# Fitting a helical minibinder to a Bacteroidales antirepressor protein

A site made of helices, strands and loops poses a mixed chemical problem: a binder must cover nonpolar side chains without crowding them, while leaving polar groups with partners or access to water. The target here is the antirepressor protein ant N-terminal domain-containing protein from Bacteroidales, and the binder has 70 residues.

Target sequence: METKTIVRVNNVDIIATSDEQMIAIRPICEALGISVERQRKKIQEDEDLNSVAALRASTGADGKKYEMLCLPVRYIFGWLFTINPANVKPEAQEAVRVYRRSCYDALYQHFFGTQKRQLEQNRAEIALLEELADLNQQQQQLKQTIADKRKKLEQLRNERLKNEPQLFD

Starting binder: MSKEEFRKLSDEEKRPMFLGIRIIINAIAKQEGKPLSKEEMREAIKEMANLFFGPEDYDELIEEVMKYYQ

Predicted structure:
Amino acid sequence: METKTIVRVNNVDIIATSDEQMIAIRPICEALGISVERQRKKIQEDEDLNSVAALRASTGADGKKYEMLCLPVRYIFGWLFTINPANVKPEAQEAVRVYRRSCYDALYQHFFGTQKRQLEQNRAEIALLEELADLNQQQQQLKQTIADKRKKLEQLRNERLKNEPQLFD
Amino acid sequence: MSKEEFRKLSDEEKRPMFLGIRIIINAIAKQEGKPLSKEEMREAIKEMANLFFGPEDYDELIEEVMKYYQ
């Protein structure tokens, strides 16, 4: 199975396969200053990552094709989370730490913030429903006022017809 | 996770995925020896997010993660 570049922006290639979006770990390891070989071994020893990891032909920086260890997109984020920031080269450590903190926040939000998010959404919905109820009530009052005036007009017309002499009977 | 399930997540639940995307793109750019400008990084994150999660308006999330890009 071949990989190919699906997205290219300003000389940045995104490596993916034709049948599933897979990301090679080597460029990430090199950018983070961590050992590709140690990460390959860690992935192979992790039952979840190993079950989805695959070797794919990918184009390297020199334009040549190499077989690179790849993970599906949805597993790359989990693998990134396993990286110890202390092992990352200094200029990349903050990016990894911010990523990890955001992961912890997302998990907390998912399990403990769901009720708060639902409550906030419910309050906004209730406010809109109350506004719509007020607008509907105003519409009903206008509709009733129009109906009342039409009835009065019809009564005035009927009063005029009753009071007119029957000139042409 | 399906693209439909992704759309239902809060911005806080989506943020780590966008931070991870920035790490990936920055890694690729450094491998090429050509660091991206801020605008180039924004466009790359947008394209990769569209590829991974489907076309949506990600501008607010992208600007949040750009706070960590020099």
């Amino acid at each position: 199975m071949e990989t190919k570049t699906i997205v290219r922006v300003n000389n940045v290639d995104i490596i993916a396969t034709s049948d599933e979006q897979m990301i090679a770990i080597r460029p990430i390891c090199e950018a983070l200053g961590i050992s590709v070989e140690r990460q390959r071994k860690k992935i192979q020893e992790d039952e979840d990552l190993n079950s989805v990891a695959a070797l794919r032909a990918s184009t390297g920086a020199d334009g040549k094709k190499y077989e690179m260890l790849c993970l599906p997109v949805r597993y790359i984020f989990g693998w990134l989370f396993t990286i110890n920031p202390a092992n990352v080269k200094p200029e990349a450590q903050e990016a990894v730490r911010v990523y990890r903190r955001s992961c912890y926040d997302a998990l907390y939000q998912h399990f403990f913030g769901t009720q708060k998010r639902q409550l906030e959404q419910n309050r906004a919905e209730i406010a809109l429903l109350e506004e719509l109820a007020d607008l509907n009530q105003q519409q009903q009052q206008l509709k009733q006022t129009i109906a009342d005036k039409r009835k009065k007009l019809e009564q005035l017309r009927n009063e005029r017809l009753k009071n007119e002499p029957q000139l042409f009977d | 996770m399906s693209k439909e399930e992704f759309r239902k997540l809060s911005d806080e639940e989506k943020r780590p995925m966008f931070l991870g995307i920035r790490i990936i793109i920055n890694a690729i750019a450094k491998q090429e020896g050509k660091p991206l400008s801020k605008e180039e990084m924004r466009e790359a994150i947008k394209e990769m997010a569209n590829l991974f999660f489907g076309p949506e308006d990600y501008d607010e999330l992208i600007e949040e993660v750009m706070k960590y890009y020099q």

All structures and binding changes are computed, not measured. Each mutant is built on and compared with the baseline, the best design so far. Residues belong to the binder unless marked as the target's.

## K to R at position 14, E to Q at position 32

This mutant is predicted to bind more avidly than the starting design, which has no reliably modelled pose. Q32 rests against target V12 and hydrogen-bonds to the backbone of target D13, while R14 makes no lasting contact. Removing a negative charge near that aspartate may help, but the edits cannot be separated. Both enter the baseline.

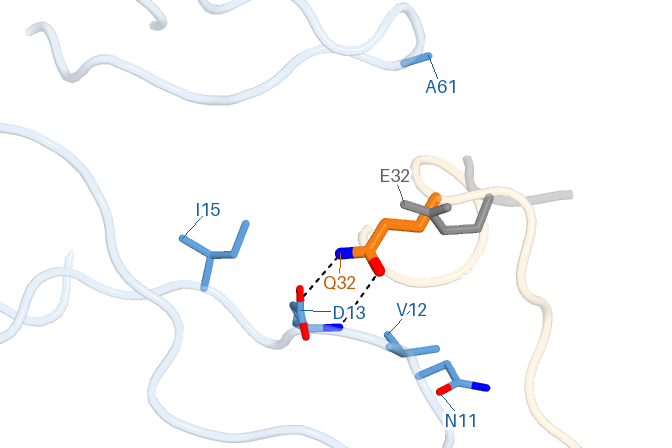
E to Q at position 32, with the old side chain gray, the new one orange, and target residues, including V12 and D13, blue. Here and below, any dashes link polar atoms that lie close in one sampled model; the discussion ignores those that don't recur across predictions.

## G to F at position 20

The binder carrying this edit is expected to fall far short of the baseline. G20 only grazes target F77, L80 and Y99, and with F20 no convincing complex emerges. The ring probably needs room that glycine leaves to the target. G20 stays.

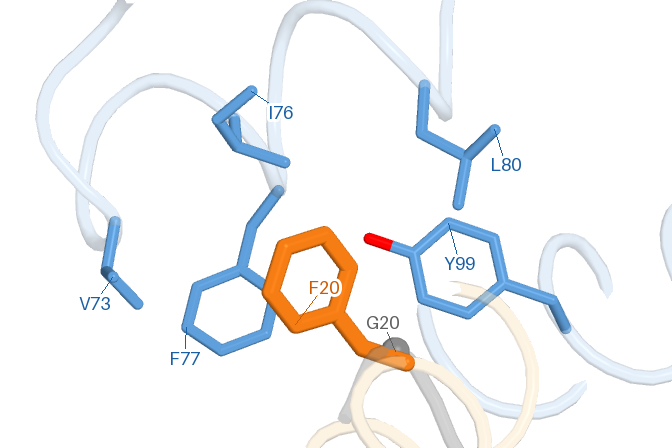
G to F at position 20, near target F77, L80 and Y99.

## R to N at position 15

Modelling this edit suggests poorer binding. R15 brushes target S102, whereas N15 hydrogen-bonds to it, so the contacts do not explain the decline. Asparagine's weaker preference for helices may contribute. R15 stays.

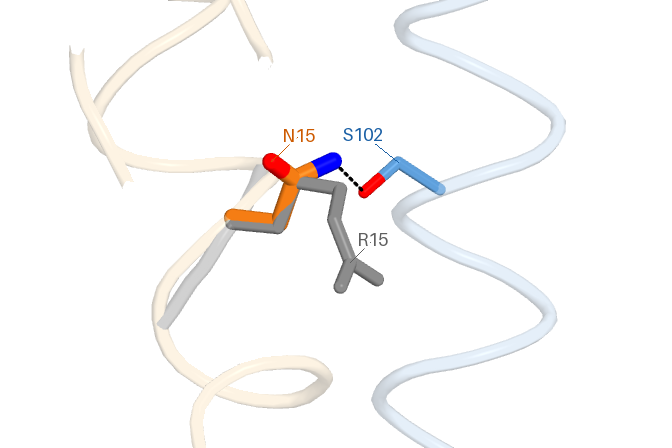
R to N at position 15, beside target S102.

## E to D at position 43

This mutant is expected to bind on par with the baseline. E43 skims target V9, and the shorter D43 has no steady partner, so little seems at stake. Elsewhere, Q31 gains contact with target G60. The edit is not retained.

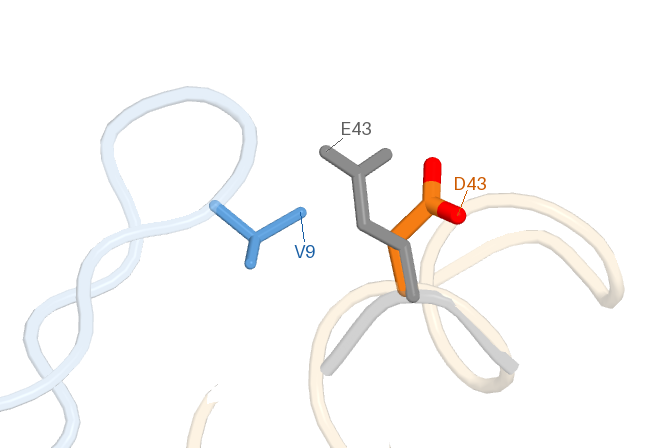
E to D at position 43, beside target V9.

## L to F at position 19, Q to K at position 32

The double mutant is predicted to bind less avidly than the baseline. F19 keeps leucine's contacts with target V98 and Y99 and adds target S102. K32 lies against target D13 but lacks glutamine's backbone hydrogen bond and its contact with target V12. E13 also leaves target Q109, and A29 leaves target V12. These losses may outweigh the gain, and neither edit is kept.

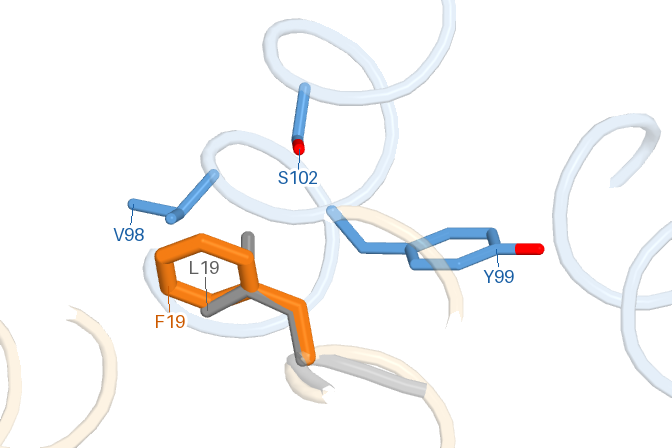
L to F at position 19, near target V98, Y99 and S102.

## M to F at position 17, I to Y at position 28

With these edits, the binder outperforms the baseline in predicted binding. F17, like methionine, meets target F77. Where I28 reaches only target I14, Y28 also covers target I23 and P27 and hydrogen-bonds to the backbone of target I15. F52 gains target I6. Broader aromatic packing plausibly helps, though neither edit is tested alone. Both join the baseline.

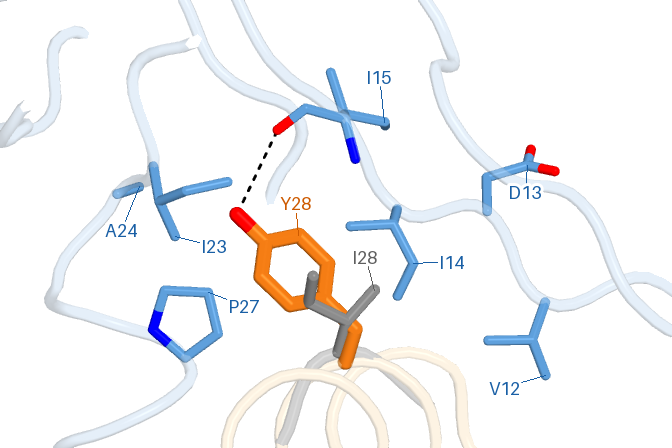
I to Y at position 28, among target I14, I15, I23 and P27.

## G to R at position 20, E to H at position 47

The calculation suggests far poorer binding. In the baseline, G20 lies close to target F77, L80 and Y99, and E47 meets target V7; the mutant cannot be placed reliably. Crowding at position 20 would fit the phenylalanine result, although H47 may contribute. Both edits are dropped.

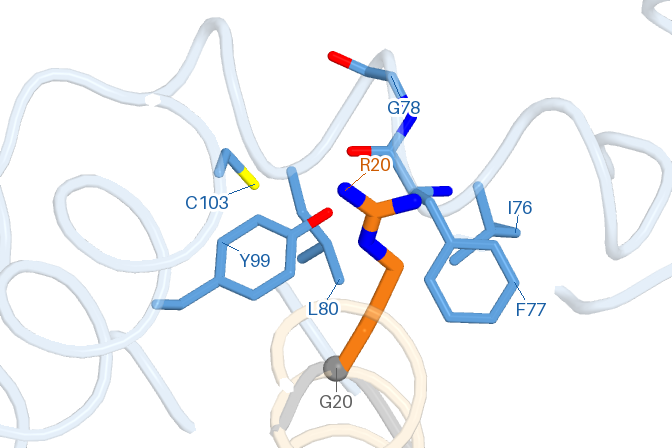
G to R at position 20, laid onto the baseline pose near target F77, L80 and Y99.

## P to Y at position 16, Y to V at position 28

This mutant is expected to bind much more weakly than the baseline, and it has no dependable pose. Tyrosine may be too large where the compact P16 fits against target S102, C103 and A106. Valine, meanwhile, lacks the reach and hydroxyl that Y28 offers around target I14, I15, I23 and P27. Neither edit is kept.

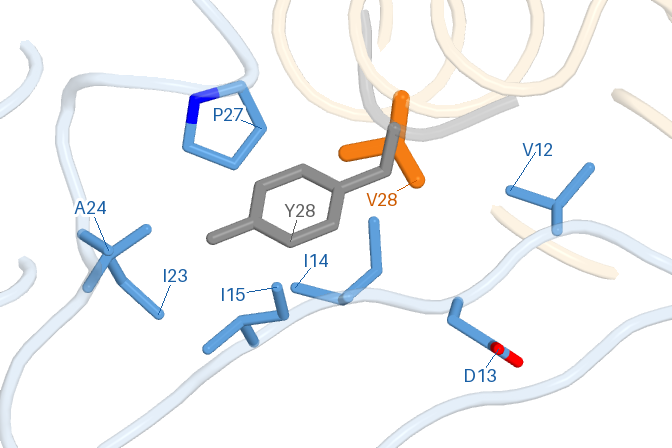
Y to V at position 28, near target I14, I15, I23 and P27.

## E to Q at position 47

The mutant is predicted to bind more avidly than the baseline. Both side chains lie against target V7, and R15 now settles against target S102. A neutral amide may be cheaper than a carboxylate to shield from water beside valine, although the local contact is unchanged. Q47 enters the baseline.

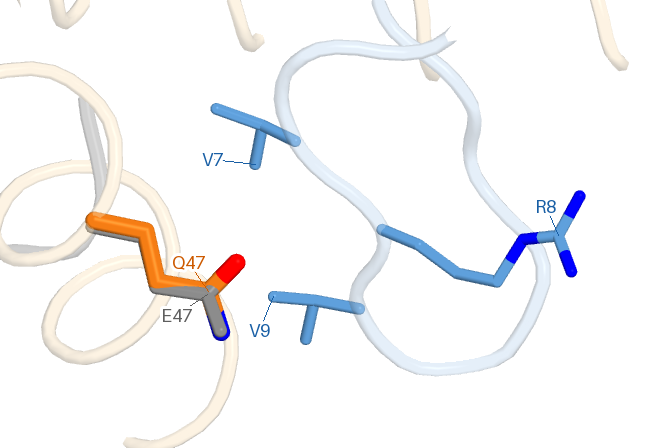
E to Q at position 47, beside target V7, R8 and V9.

## P to Y at position 16, L to W at position 36

The binder carrying this pair greatly underperforms the baseline in modelled binding. Y16 gives up target A106 but adds target F77 and Y99, hydrogen-bonding to the latter. W36 exchanges leucine's contact with target V12 for target V9 and N10. E13 loses its packing against target Q109 and H110, and R15 against target S102, suggesting that added bulk displaces the start of their helix. The baseline stands.

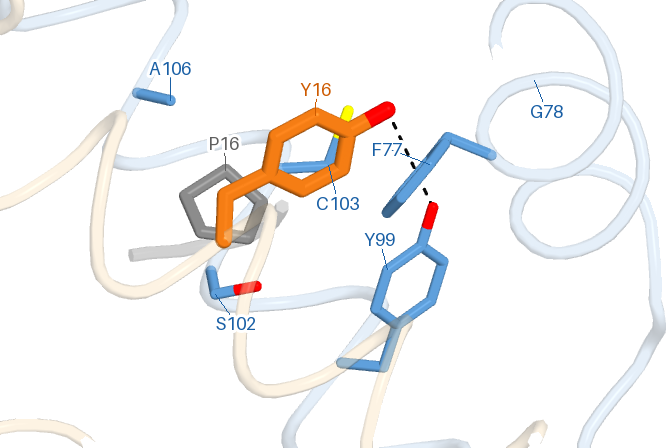
P to Y at position 16, among target F77, Y99, S102, C103 and A106.

## E to D at position 12, F to Y at position 17

Modelling suggests far poorer binding for this pair. E12 lies against target D105 and Q109, despite sharing the aspartate's charge, whereas D12 only grazes target S102, A106 and Q109. Y17 still meets target F77, but R15 loses target S102. Shorter reach or a poorly accommodated hydroxyl could be responsible. Both edits are dropped.

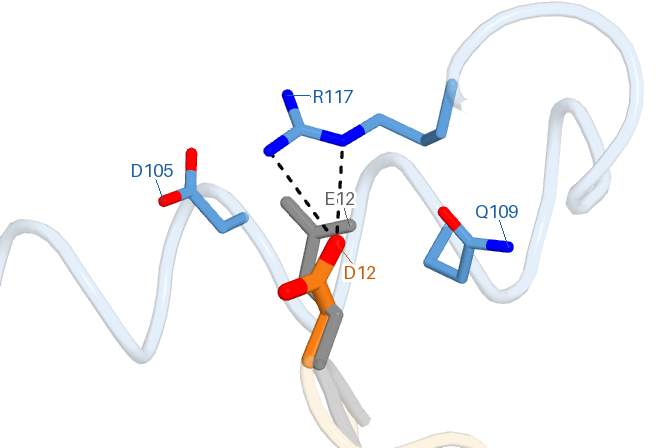
E to D at position 12, near target D105, Q109 and R117.

## Q to S at position 47, M to L at position 48

This mutant is expected to show weaker binding than the baseline. S47 loses target V7 and merely skims target V9, while L48 keeps target V7 but loses target I14. L51 gains target V7, yet E40 leaves target V9 and F52 leaves target I6. The shorter side chains seem to cover these strands less well, and neither is kept.

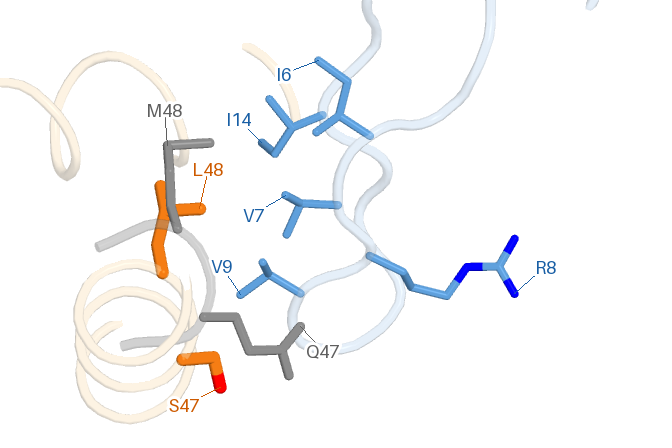
Q to S at position 47 and M to L at position 48, near target V7, V9 and I14.

## L to I at position 19, Q to G at position 32

The mutant is predicted to bind less avidly than the baseline. I19 preserves contact with target V98 and Y99, but G32 loses glutamine's packing and hydrogen bond, a plausible cost. Y28 gains target D13 and L36 gains target V9, while R15, K34 and Y68 lose packing against target S102, V12 and V98, respectively. The baseline stands.

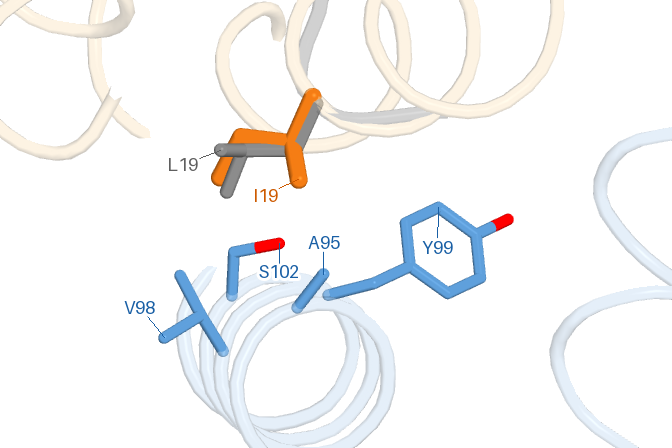
L to I at position 19, near target V98 and Y99.

## I to T at position 23, E to K at position 43

With these edits, the binder is expected to trail the baseline by a wide margin, and its pose becomes uncertain. Threonine offers less nonpolar surface where the binder's I23 meets target A95 and Y99. Lysine reverses the charge where E43 now rests against target V9. Either could matter, and neither is kept.

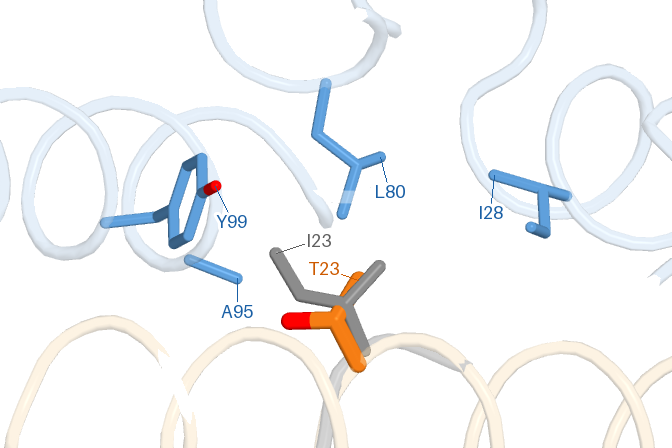
I to T at position 23, laid onto the baseline pose near target A95 and Y99.

## E to D at position 13, I to V at position 21

The calculation points to far poorer binding. E13 lies against target Q109 and H110, hydrogen-bonds to that histidine and forms a salt bridge with target R117. D13 keeps the charge but apparently lacks the reach, only brushing target A106, Q109 and H110. V21 retains isoleucine's contact with target F77, while F52 loses target I6. Both edits are dropped.

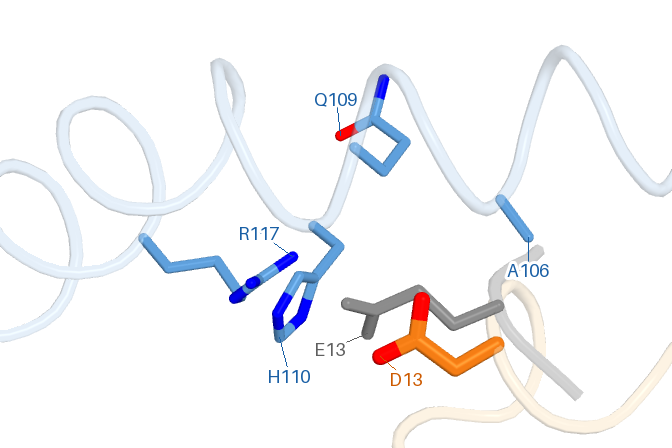
E to D at position 13, near target Q109, H110 and R117.

## Q to A at position 31, F to A at position 52

This mutant is expected to bind more weakly than the baseline. A31 just grazes target P27 and A61, where glutamine packs, and A52 loses phenylalanine's contacts with target I6 and V73. Both truncations probably uncover nonpolar surface. Neither is retained.

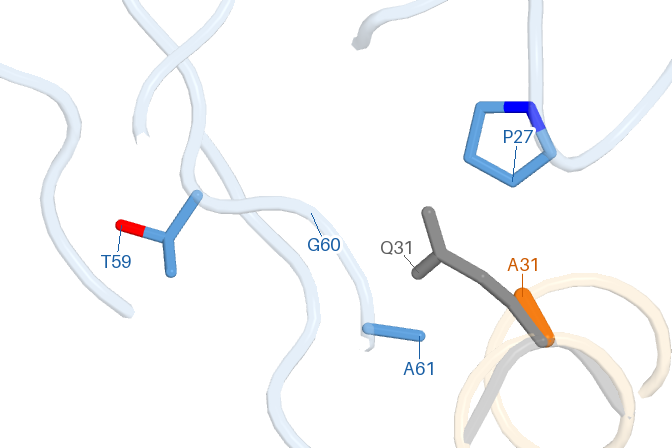
Q to A at position 31, near target P27 and A61.

## M to F at position 48, Y to F at position 69

The double mutant is predicted to bind less avidly than the baseline. F48 keeps target V7 and I14 and adds target V73, but F69 loses tyrosine's contacts with target E94 and A95. The hydroxyl may help seat that ring, or F48 may fit awkwardly. The baseline stands.

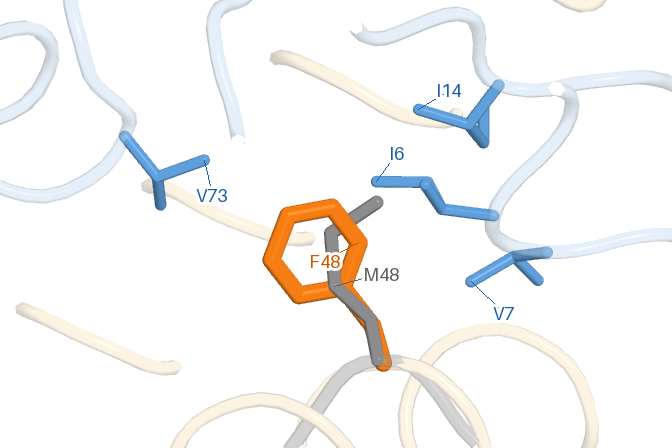
M to F at position 48, among target V7, I14 and V73.

## E to D at position 13, A to G at position 27

The binder carrying these edits falls far below the baseline in predicted binding. D13 again loses glutamate's hydrogen bond and salt bridge. G27 only skims target P27, I28 and A31, whereas alanine rests against target I28. Elsewhere, I24 gains target I28 and K30 gains target A31. The repeated decline implicates D13 without isolating it, and glycine may also loosen the helix. Neither edit is kept.

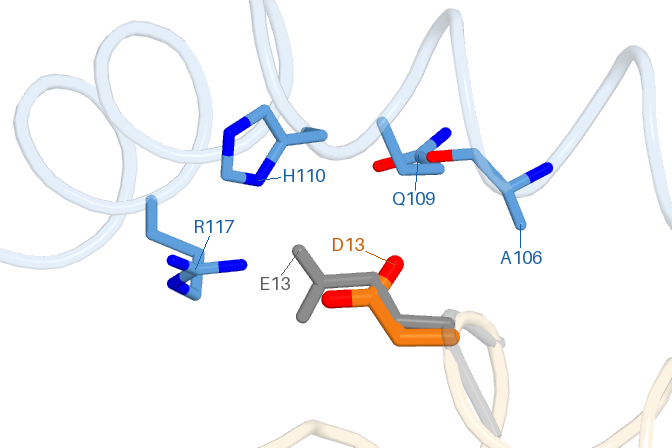
E to D at position 13, with target A106, Q109, H110 and R117.

## What this target wants from a binder

The best design overall is: MSKEEFRKLSDEERRPFFLGIRIIINAYAKQQGKPLSKEEMREAIKQMANLFFGPEDYDELIEEVMKYYQ

It carries K to R at position 14, M to F at position 17, I to Y at position 28, and E to Q at positions 32 and 47. Its modelled interface is confident, and its predicted binding is far better than the starting design's.

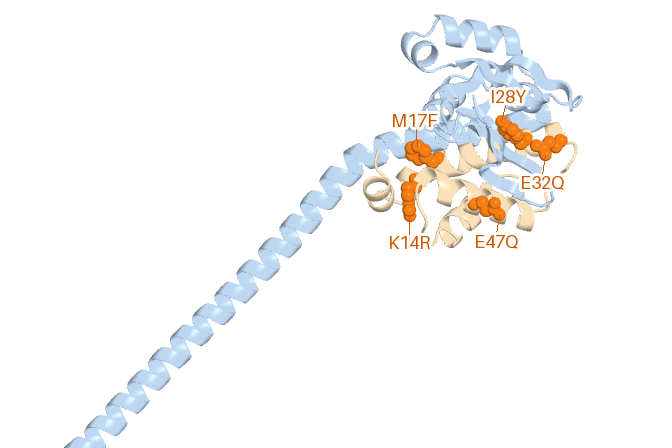
The final complex, with the target pale blue, the binder pale orange, and side chains that differ from the start as orange spheres.

The predictions favor broad nonpolar coverage from the binder's second helix: F17 and I21 on target F77, L19 and I23 around target Y99, and aromatic Y28 across target I14, I23 and P27, though its earlier hydrogen bond is not seen in the final model. From the third helix, long or aromatic side chains at 48 and 52 cover target I6, V7, I14 and V73.

Among polar residues, they favor neutral glutamines at 32 and 47, beside the target's strands, and a glutamate at 13 that reaches target H110 and R117. They disfavor bulk at G20 and asparagine at 15. Paired edits also argue, less directly, against enlarging P16 or shortening E12 and E13. Added contacts alone do not ensure better predicted binding.